User: The target is core protein p15 from Gammaretrovirus.

Target sequence: MGQTITTPLSLTLDHWSEVRARAHNQGVEVRKKKWITLCEAEWVMMNVGWPREGTFSLDNISQVEKKIFAPGPYGHPDQVPYITTWRSLATDPPSWVRPFLPPPKPPTSLPQPHSPQP

Starting minibinder: DKKILKQLKYGLIYIRTTYNYLIKHVDDKELISKFADLLRRQKKIVKRVKKYLGKSKKYRKKNYKEYQALVKEFFSLMEEVLALQKEAMAQ

The predicted pose of the binder on its target:
Amino acid sequence: MGQTITTPLSLTLDHWSEVRARAHNQGVEVRKKKWITLCEAEWVMMNVGWPREGTFSLDNISQVEKKIFAPGPYGHPDQVPYITTWRSLATDPPSWVRPFLPPPKPPTSLPQPHSPQP
Amino acid sequence: DKKILKQLKYGLIYIRTTYNYLIKHVDDKELISKFADLLRRQKKIVKRVKKYLGKSKKYRKKNYKEYQALVKEFFSLMEEVLALQKEAMAQ
Repeated sequence: MGQTITTPLSLTLDHWSEVRARAHNQGVEVRKKKWITLCEAEWVMMNVGWPREGTFSLDNISQVEKKIFAPGPYGHPDQVPYITTWRSLATDPPSWVRPFLPPPKPPTSLPQPHSPQP
Repeated sequence: DKKILKQLKYGLIYIRTTYNYLIKHVDDKELISKFADLLRRQKKIVKRVKKYLGKSKKYRKKNYKEYQALVKEFFSLMEEVLALQKEAMAQ
């Protein structure tokens, strides 16, 4: 656990059934093992600033999305269910996510949750 | 071929999810209208690619260039989607 330290990743794992339900409501499916591997390794290795502990930063999420939707052989379509679920948690946060969102910054009407990204 | 259908499906889900969020939570009609246009364009691409893939092998070989253009159009559209969302977030 990290009974004393909560990270975005550990938080999603502690609420895994709700994460899966949210993915299902978007029409996709996520698996816990791959959720962990993407967060701790694959997205870190994309070298876009994704932290190993996960994040609810829309900037970091957007950078990963850019890599996932890259054209041709460089894209990672199998990862779309996972990044869209991370984004959903950040933009429409459940109560257990809300305290861990980054501080808000003034938006000009972006699709953001109640706590905009810096 | 199966990879492209998955890419198209997930592209459509991504745009629709963004659009649904915007109409519920954002008061920027121009941004909403732009995403509605992107969603309509993606639906057309999906329909055309599915139609192509449902044709015979002979037809698909003959019309492969048209299919390649649709795939290029899809990736260009997704670049537009991501750029628009990033641009809006940078404000």

Every structure and effect on binding here comes from computation, not experiment.

What happens to binding when the binder carries glutamine in place of Tyr14 and asparagine in place of Met89? Tyr14 hydrogen-bonds to the target's Glu65 and meets its Phe69 and Thr84; Met89 touches the target's Leu58.

Advisor: Binding probably deteriorates, and no reliable pose emerges. Both replacements are smaller and more polar, so lost hydrophobic contact is a plausible cause.

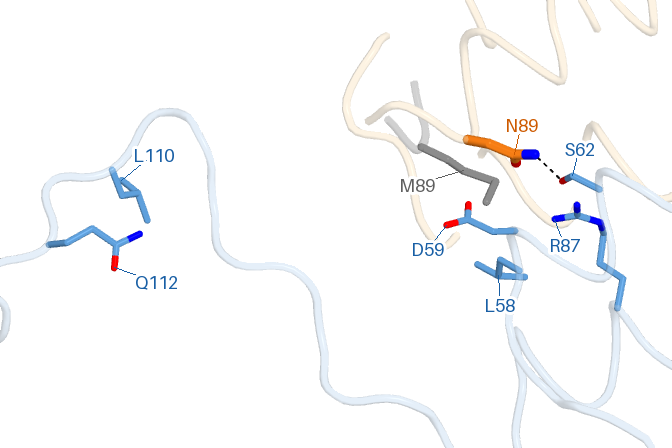
Asparagine in place of Met89 near the target's Leu58 and Arg87, with the old side chain gray, the new orange and target residues blue. Dashes in these pictures mark polar contacts in a single prediction; the text goes by what most predictions agree on, which may be fewer bonds.

User: Does the binder hold differently with isoleucine in place of Tyr10 and leucine in place of Gln85? Tyr10 lies against the target's Val28, Val80 and Pro81; Gln85 grazes its Glu65 and Arg87.

Advisor: Yes, it is predicted to hold far less well, with no dependable pose. Isoleucine may be too short to cover that nonpolar patch.

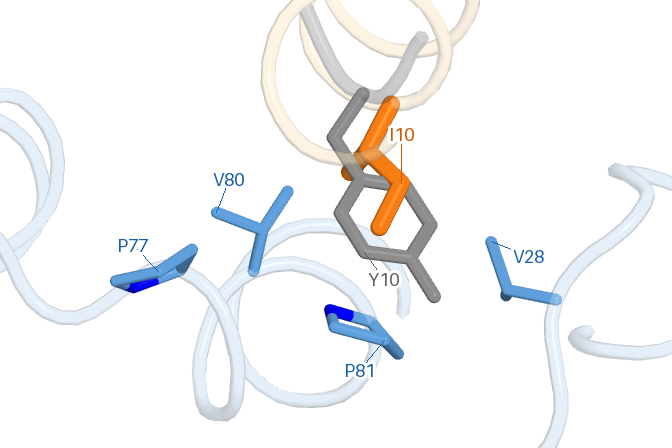
Isoleucine in place of Tyr10, with the target's Val28, Val80 and Pro81.

User: Is it weaker with isoleucine in place of Tyr10 plus asparagine in place of Leu82, which contacts the target's Glu65 and Phe69?

Advisor: Yes, much weaker in the prediction, and its placement is uncertain. Two hydrophobic contacts change together, so neither can take the blame alone.

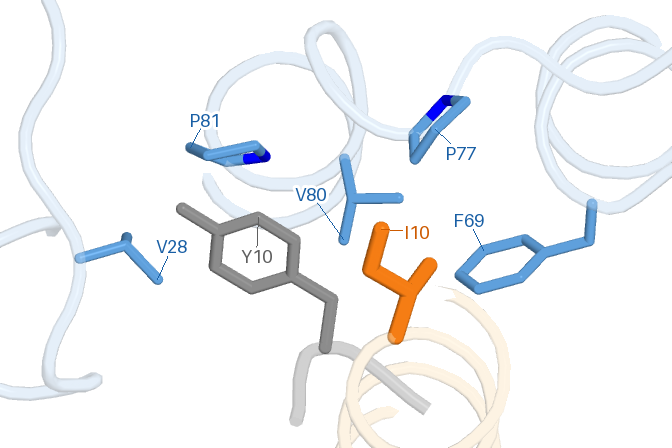
Isoleucine in place of Tyr10, near the target's Val28, Phe69 and Val80.

User: What is your verdict on lysine in place of Leu82 with leucine in place of Gln85, both near the target's Glu65?

Advisor: Very unfavourable; predicted binding plunges, without a trustworthy pose. Lysine might pair with Glu65, but its charge probably suits the target's neighbouring Phe69 and Lys66 poorly.

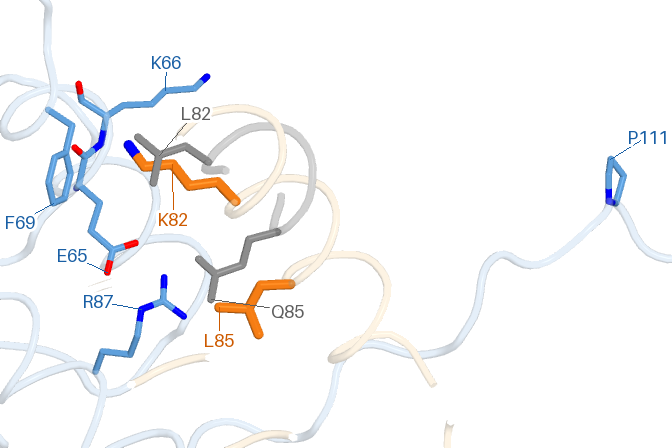
Lysine in place of Leu82 and leucine in place of Gln85, with the target's Glu65, Lys66, Phe69 and Arg87.

User: What happens with glycine in place of Lys9, leucine in place of Asp27, lysine in place of Met89 and histidine in place of Gln91? Lys9 skims the target's Gly27 and Met89 meets its Leu58; the others lack steady contacts.

Advisor: Binding probably deteriorates sharply, and the pose is unresolved. Glycine may loosen the first helix, and the new lysine could repel the target's Arg87.

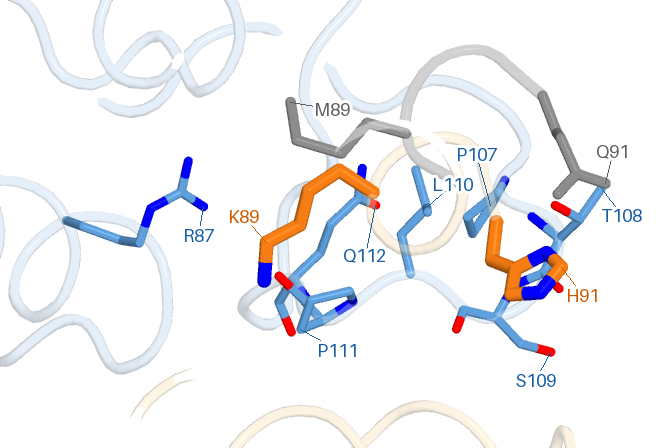
Lysine in place of Met89 and histidine in place of Gln91, overlaid on the earlier pose near the target's Arg87 and Leu110.

User: Does the hold change with glutamate in place of Lys50, lysine in place of Glu80, lysine in place of Leu82 and phenylalanine in place of Gln85? Only the last two positions touch the target, around its Glu65.

Advisor: Yes, the modelled hold largely goes, leaving no credible pose. Losing leucine beside the target's Phe69 is again a suspect, though not isolated.

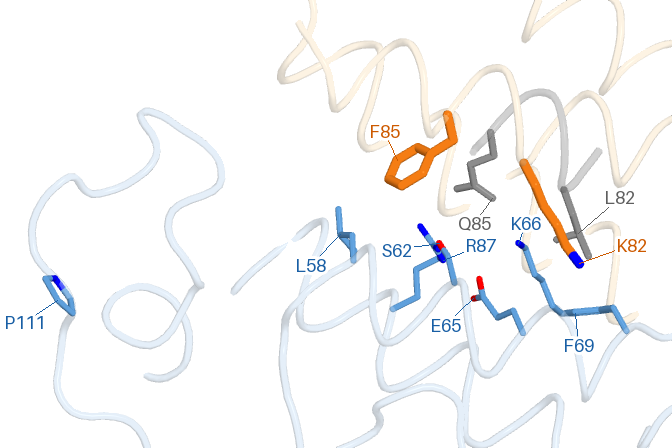
Lysine in place of Leu82 and phenylalanine in place of Gln85, with the target's Glu65, Phe69 and Arg87.

User: Is the binder weaker with phenylalanine in place of both Tyr14, partner to the target's Glu65, and Ala88, which has no steady contact?

Advisor: Yes, it is expected to be far weaker, with no firm placement. Phenylalanine lacks the hydroxyl that bonds to Glu65, and added bulk at binder position 88 may also matter.

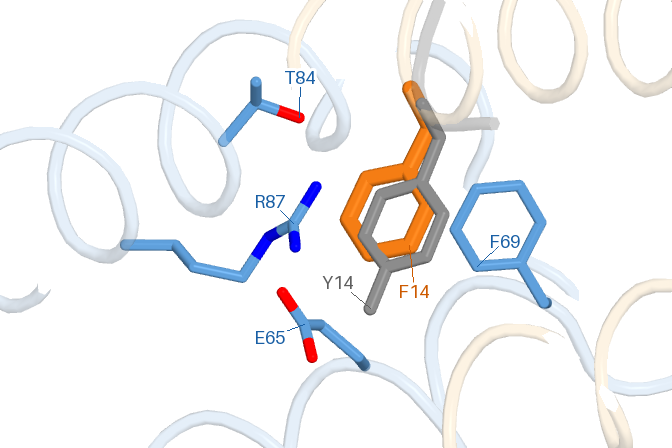
Phenylalanine in place of Tyr14, with the target's Glu65, Phe69 and Thr84.

User: How would you judge glutamate in place of Gln7, which touches the target's Pro77, and lysine in place of Gln85, near its Arg87?

Advisor: Very unfavourable; computed binding drops steeply and the pose is unreliable. Lysine could repel Arg87, while glutamate brings charge against a nonpolar ring.

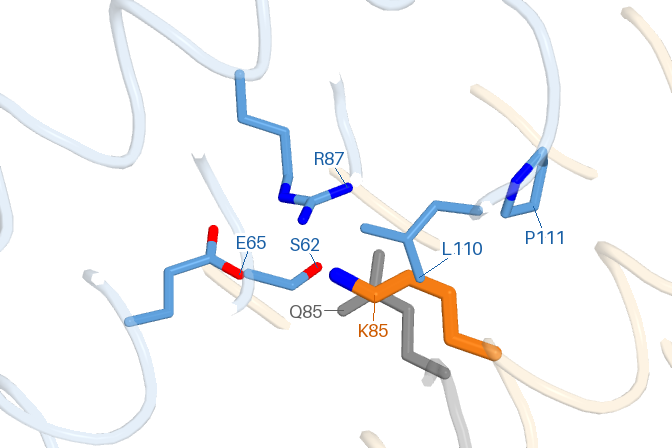
Lysine in place of Gln85, with the target's Glu65 and Arg87.

User: What happens with asparagine in place of Leu22 and leucine in place of Gln91, neither in steady contact with the target?

Advisor: Binding probably deteriorates. The pose shifts, but neither new residue engages the target, so the contacts leave the decline unexplained.

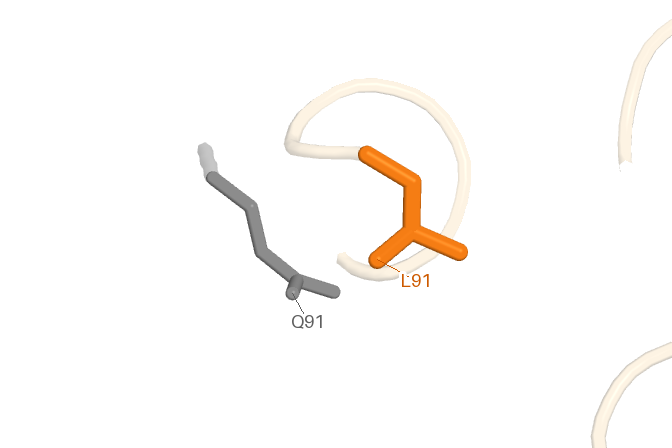
Leucine in place of Gln91, with the old binder overlaid on the new pose and no target residue close enough to draw.

User: Does it hold differently with leucine in place of Lys6 and threonine in place of Ala90? Neither original touches the target consistently.

Advisor: Yes, it is predicted to hold better, and this mutant becomes the working design. Leu6 rests against the target's Pro77 while Thr90 stays clear, suggesting that the added hydrophobic contact helps.

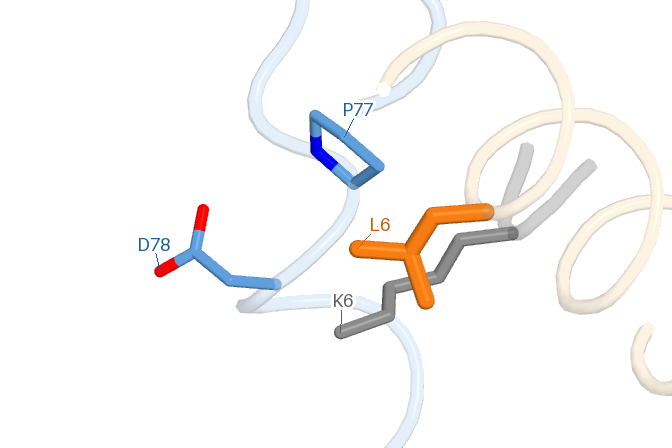
Leucine in place of Lys6, with the target's Pro77 and Asp78.

User: Is it weaker with lysine in place of Glu30, which has no steady contact, and tyrosine in place of Lys86, which lies near the target's Lys66?

Advisor: Not weaker; much stronger in the prediction, making this the working design. Lys30 stays clear, Tyr86 brushes the target's Asp59 and Ser62, and the binder's Leu82 now meets the target's Lys66. Relief of repulsion between the two lysines is a likely contributor.

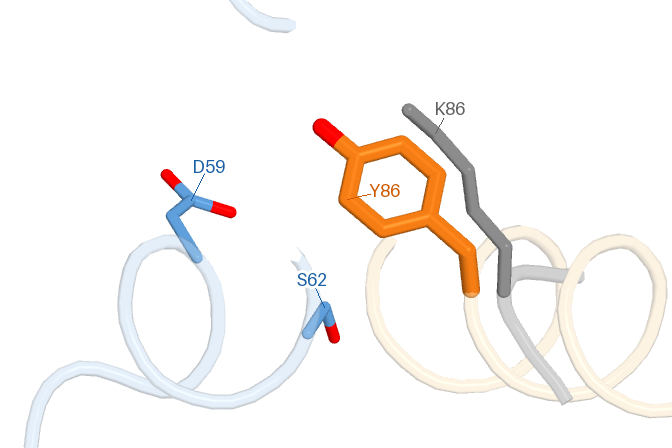
Tyrosine in place of Lys86, with the target's Asp59 and Ser62.

User: What is your verdict on phenylalanine in place of Leu6, tyrosine in place of Gln7, isoleucine in place of Gly11 and isoleucine in place of Met78? Leu6 touches the target's Pro77 and Asp78, Gln7 its Pro77, and Met78 and, faintly, Gly11 its Phe69.

Advisor: Very unfavourable; predicted binding falls steeply. All four touch the target, and Tyr7 even hydrogen-bonds to its Ile68 backbone. But the binder's Tyr10, Ile13 and Thr17 lose contacts with the target's Pro77, Val28 and Gln26 respectively, so extra bulk may displace the first helix.

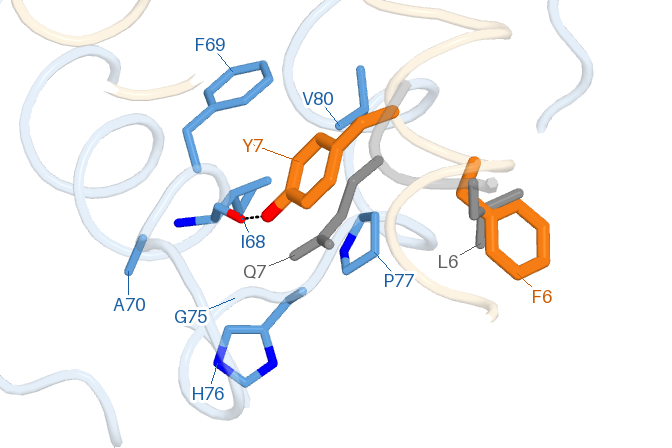
Tyrosine in place of Gln7 and phenylalanine in place of Leu6, with the target's Ile68, Phe69 and Pro77.

User: What happens with glutamate in place of Lys3, arginine in place of Gln7, methionine in place of Phe75 and tyrosine in place of Met89? Lys3 hydrogen-bonds to the target's backbone at Pro73 and Gly75; the others touch its Pro77, Pro71 and Leu58 respectively.

Advisor: Binding probably deteriorates badly. Arg7 bonds to the target's Gly72 backbone and Tyr89 meets its Arg87, but Glu3 loses both backbone bonds and Met75 scarcely reaches Pro71. Glutamate cannot donate to backbone carbonyls as lysine can, which may explain part of the loss.

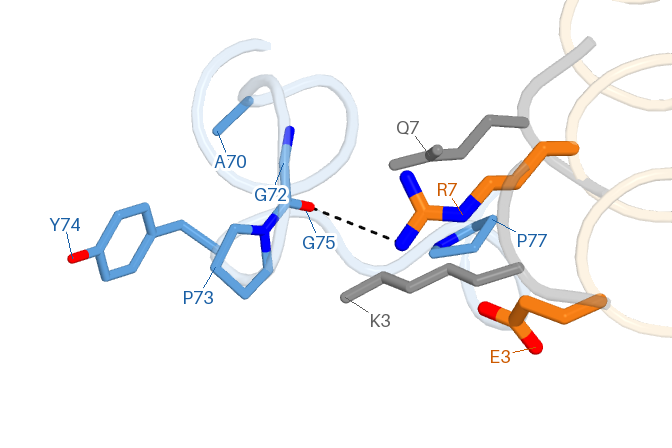
Arginine in place of Gln7 and glutamate in place of Lys3, with the target's Gly72, Pro73, Gly75 and Pro77.

User: Does the hold change with valine in place of Leu6, against the target's Pro77 and Asp78, and arginine in place of Lys24, which grazes its Asp92?

Advisor: Yes, the modelled hold is far poorer, despite a salt bridge from Arg24 to Asp92. Val6 keeps only Pro77, and the binder's Lys3 loses its bond to the target's Pro73. Valine may be too short and too poor a helix former here.

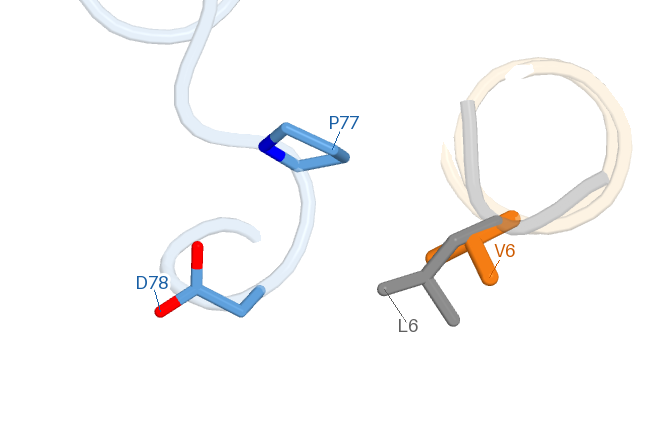
Valine in place of Leu6, with the target's Pro77 and Asp78.

User: Is it weaker with lysine in place of Leu6 and phenylalanine in place of Tyr14, which touch the target around Pro77 and Glu65 respectively?

Advisor: Yes, far weaker by prediction. Lys6 hardly reaches Pro77, while Phe14 loses the Glu65 hydrogen bond and contact with the target's Thr84. Both losses plausibly count.

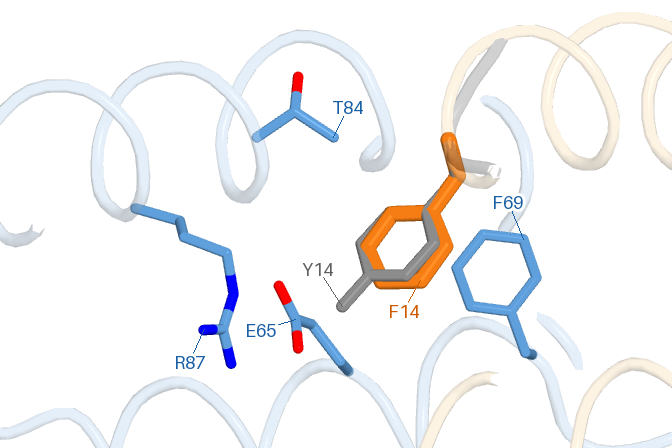
Phenylalanine in place of Tyr14, with the target's Glu65, Phe69 and Thr84.

User: How would you judge glutamate in place of Leu6, phenylalanine in place of Tyr14, arginine in place of Met89 and asparagine in place of Thr90? The first three meet the target's Pro77, Glu65 and Leu58 respectively; Thr90 has no steady partner.

Advisor: Very unfavourable; computed binding collapses, with no convincing pose. Besides the missing hydroxyl, Glu6 could repel the target's Asp78, and Arg89 its Arg87.

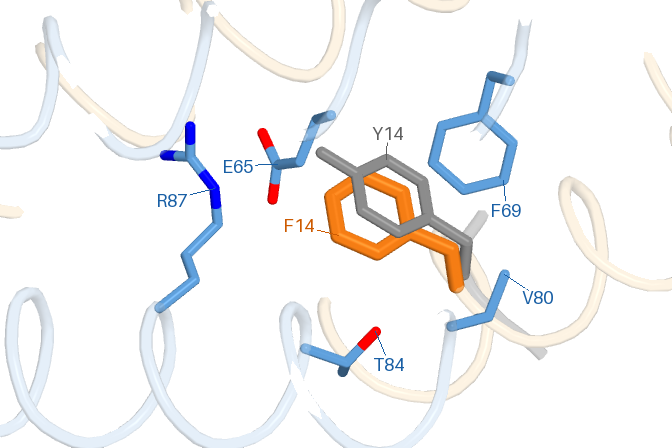
Phenylalanine in place of Tyr14, near the target's Glu65, Val80 and Thr84.

User: What happens with arginine in place of Leu6, beside the target's Pro77, and serine in place of Phe75, against its Pro71?

Advisor: Binding probably deteriorates greatly. Each replacement only skims its proline, suggesting that these rings want nonpolar cover.

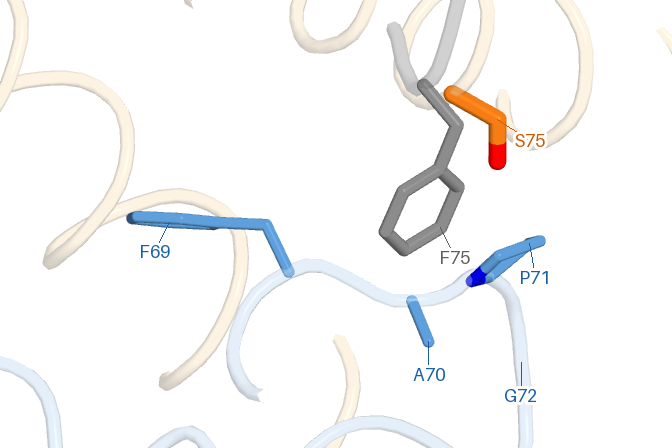
Serine in place of Phe75, with the target's Ala70 and Pro71.

User: Does it hold differently with valine in place of Thr17, lysine in place of Glu66, alanine in place of Gln85 and serine in place of Met89? Thr17 touches the target's Gln26, Gln85 its Arg87 and Met89 its Leu58; the binder's Glu66 has no steady contact.

Advisor: Yes, it is expected to hold better, and becomes the working design. Val17 keeps Gln26, the binder's Lys66 stays clear, and Ala85 only brushes Arg87. Ser89 retains Leu58 and hydrogen-bonds to Arg87, while the binder's Tyr86 gains a hydrogen bond to the target's Asp59. Smaller side chains may let the third helix settle closer, though no substitution is isolated.

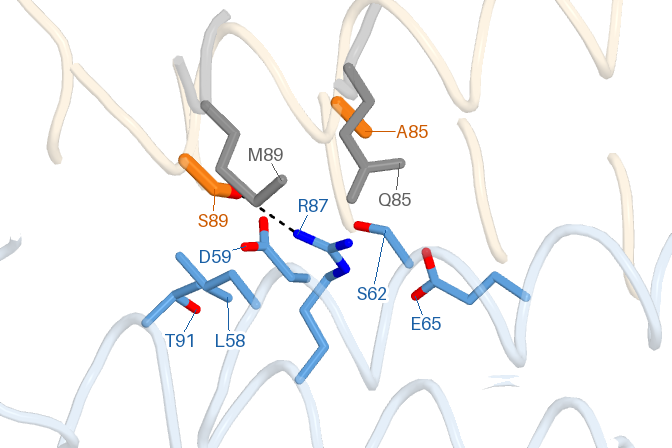
Serine in place of Met89 and alanine in place of Gln85, with the target's Leu58, Asp59 and Arg87.

User: Is it weaker with valine in place of Ile45 and methionine in place of Val71, neither a steady contact?

Advisor: Not weaker, just about equivalent in the prediction, so the working design stays. Both remain off the interface, although the binder's Gln7 loses a hydrogen bond to the target's Gly72 backbone.

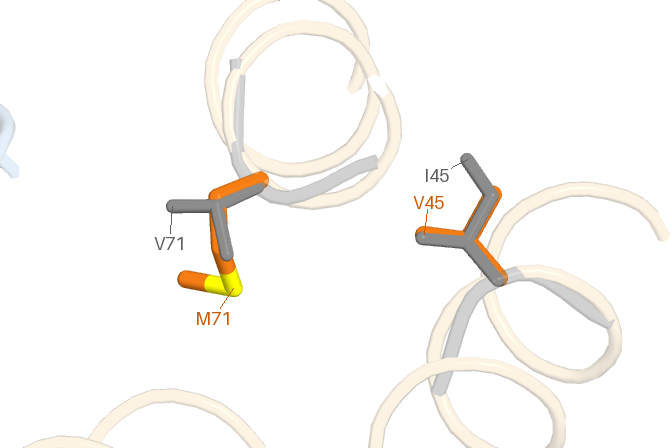
Valine in place of Ile45 and methionine in place of Val71, with no target residue close enough to draw.

User: Which design comes out best, and what does this target want?

Advisor: The working design, which gains Leu6, Val17, Lys30, Lys66, Ala85, Tyr86, Ser89 and Thr90. It has a confidently modelled interface and is predicted to bind far better than the start: DKKILLQLKYGLIYIRVTYNYLIKHVDDKKLISKFADLLRRQKKIVKRVKKYLGKSKKYRKKNYKKYQALVKEFFSLMEEVLALAYEASTQ

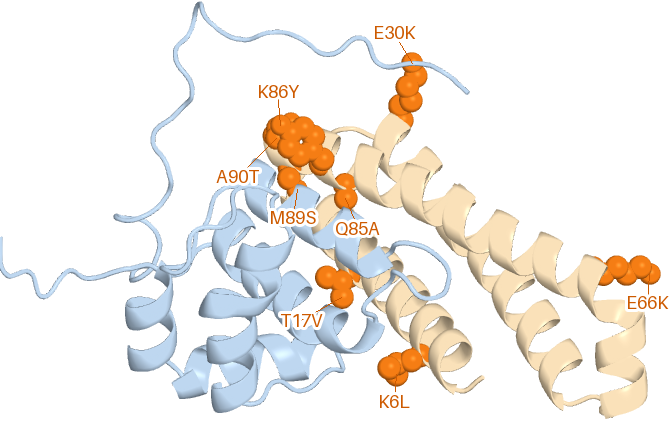
The final complex, with the target pale blue, the binder pale orange and side chains that differ from the start as orange spheres.

On the binder's first helix, the predictions favour Lys3 bonding to the target's backbone around Pro73, Leu6 and Gln7 against its Pro77, Tyr10 over its Val28, Val80 and Pro81, and Tyr14 bonding to its Glu65. On the third helix, they favour hydrophobic Phe75, Met78 and Leu82 around the target's Phe69 and Pro71, Tyr86 reaching its Asp59, and small residues at binder positions 85 and 89 beside its Arg87.

They disfavour positive charge near the target's Lys66 or Arg87, polar replacements for the binder's Leu6, Phe75 or Leu82, and crowding along the first helix. Because substitutions always come in groups, each preference remains an inference.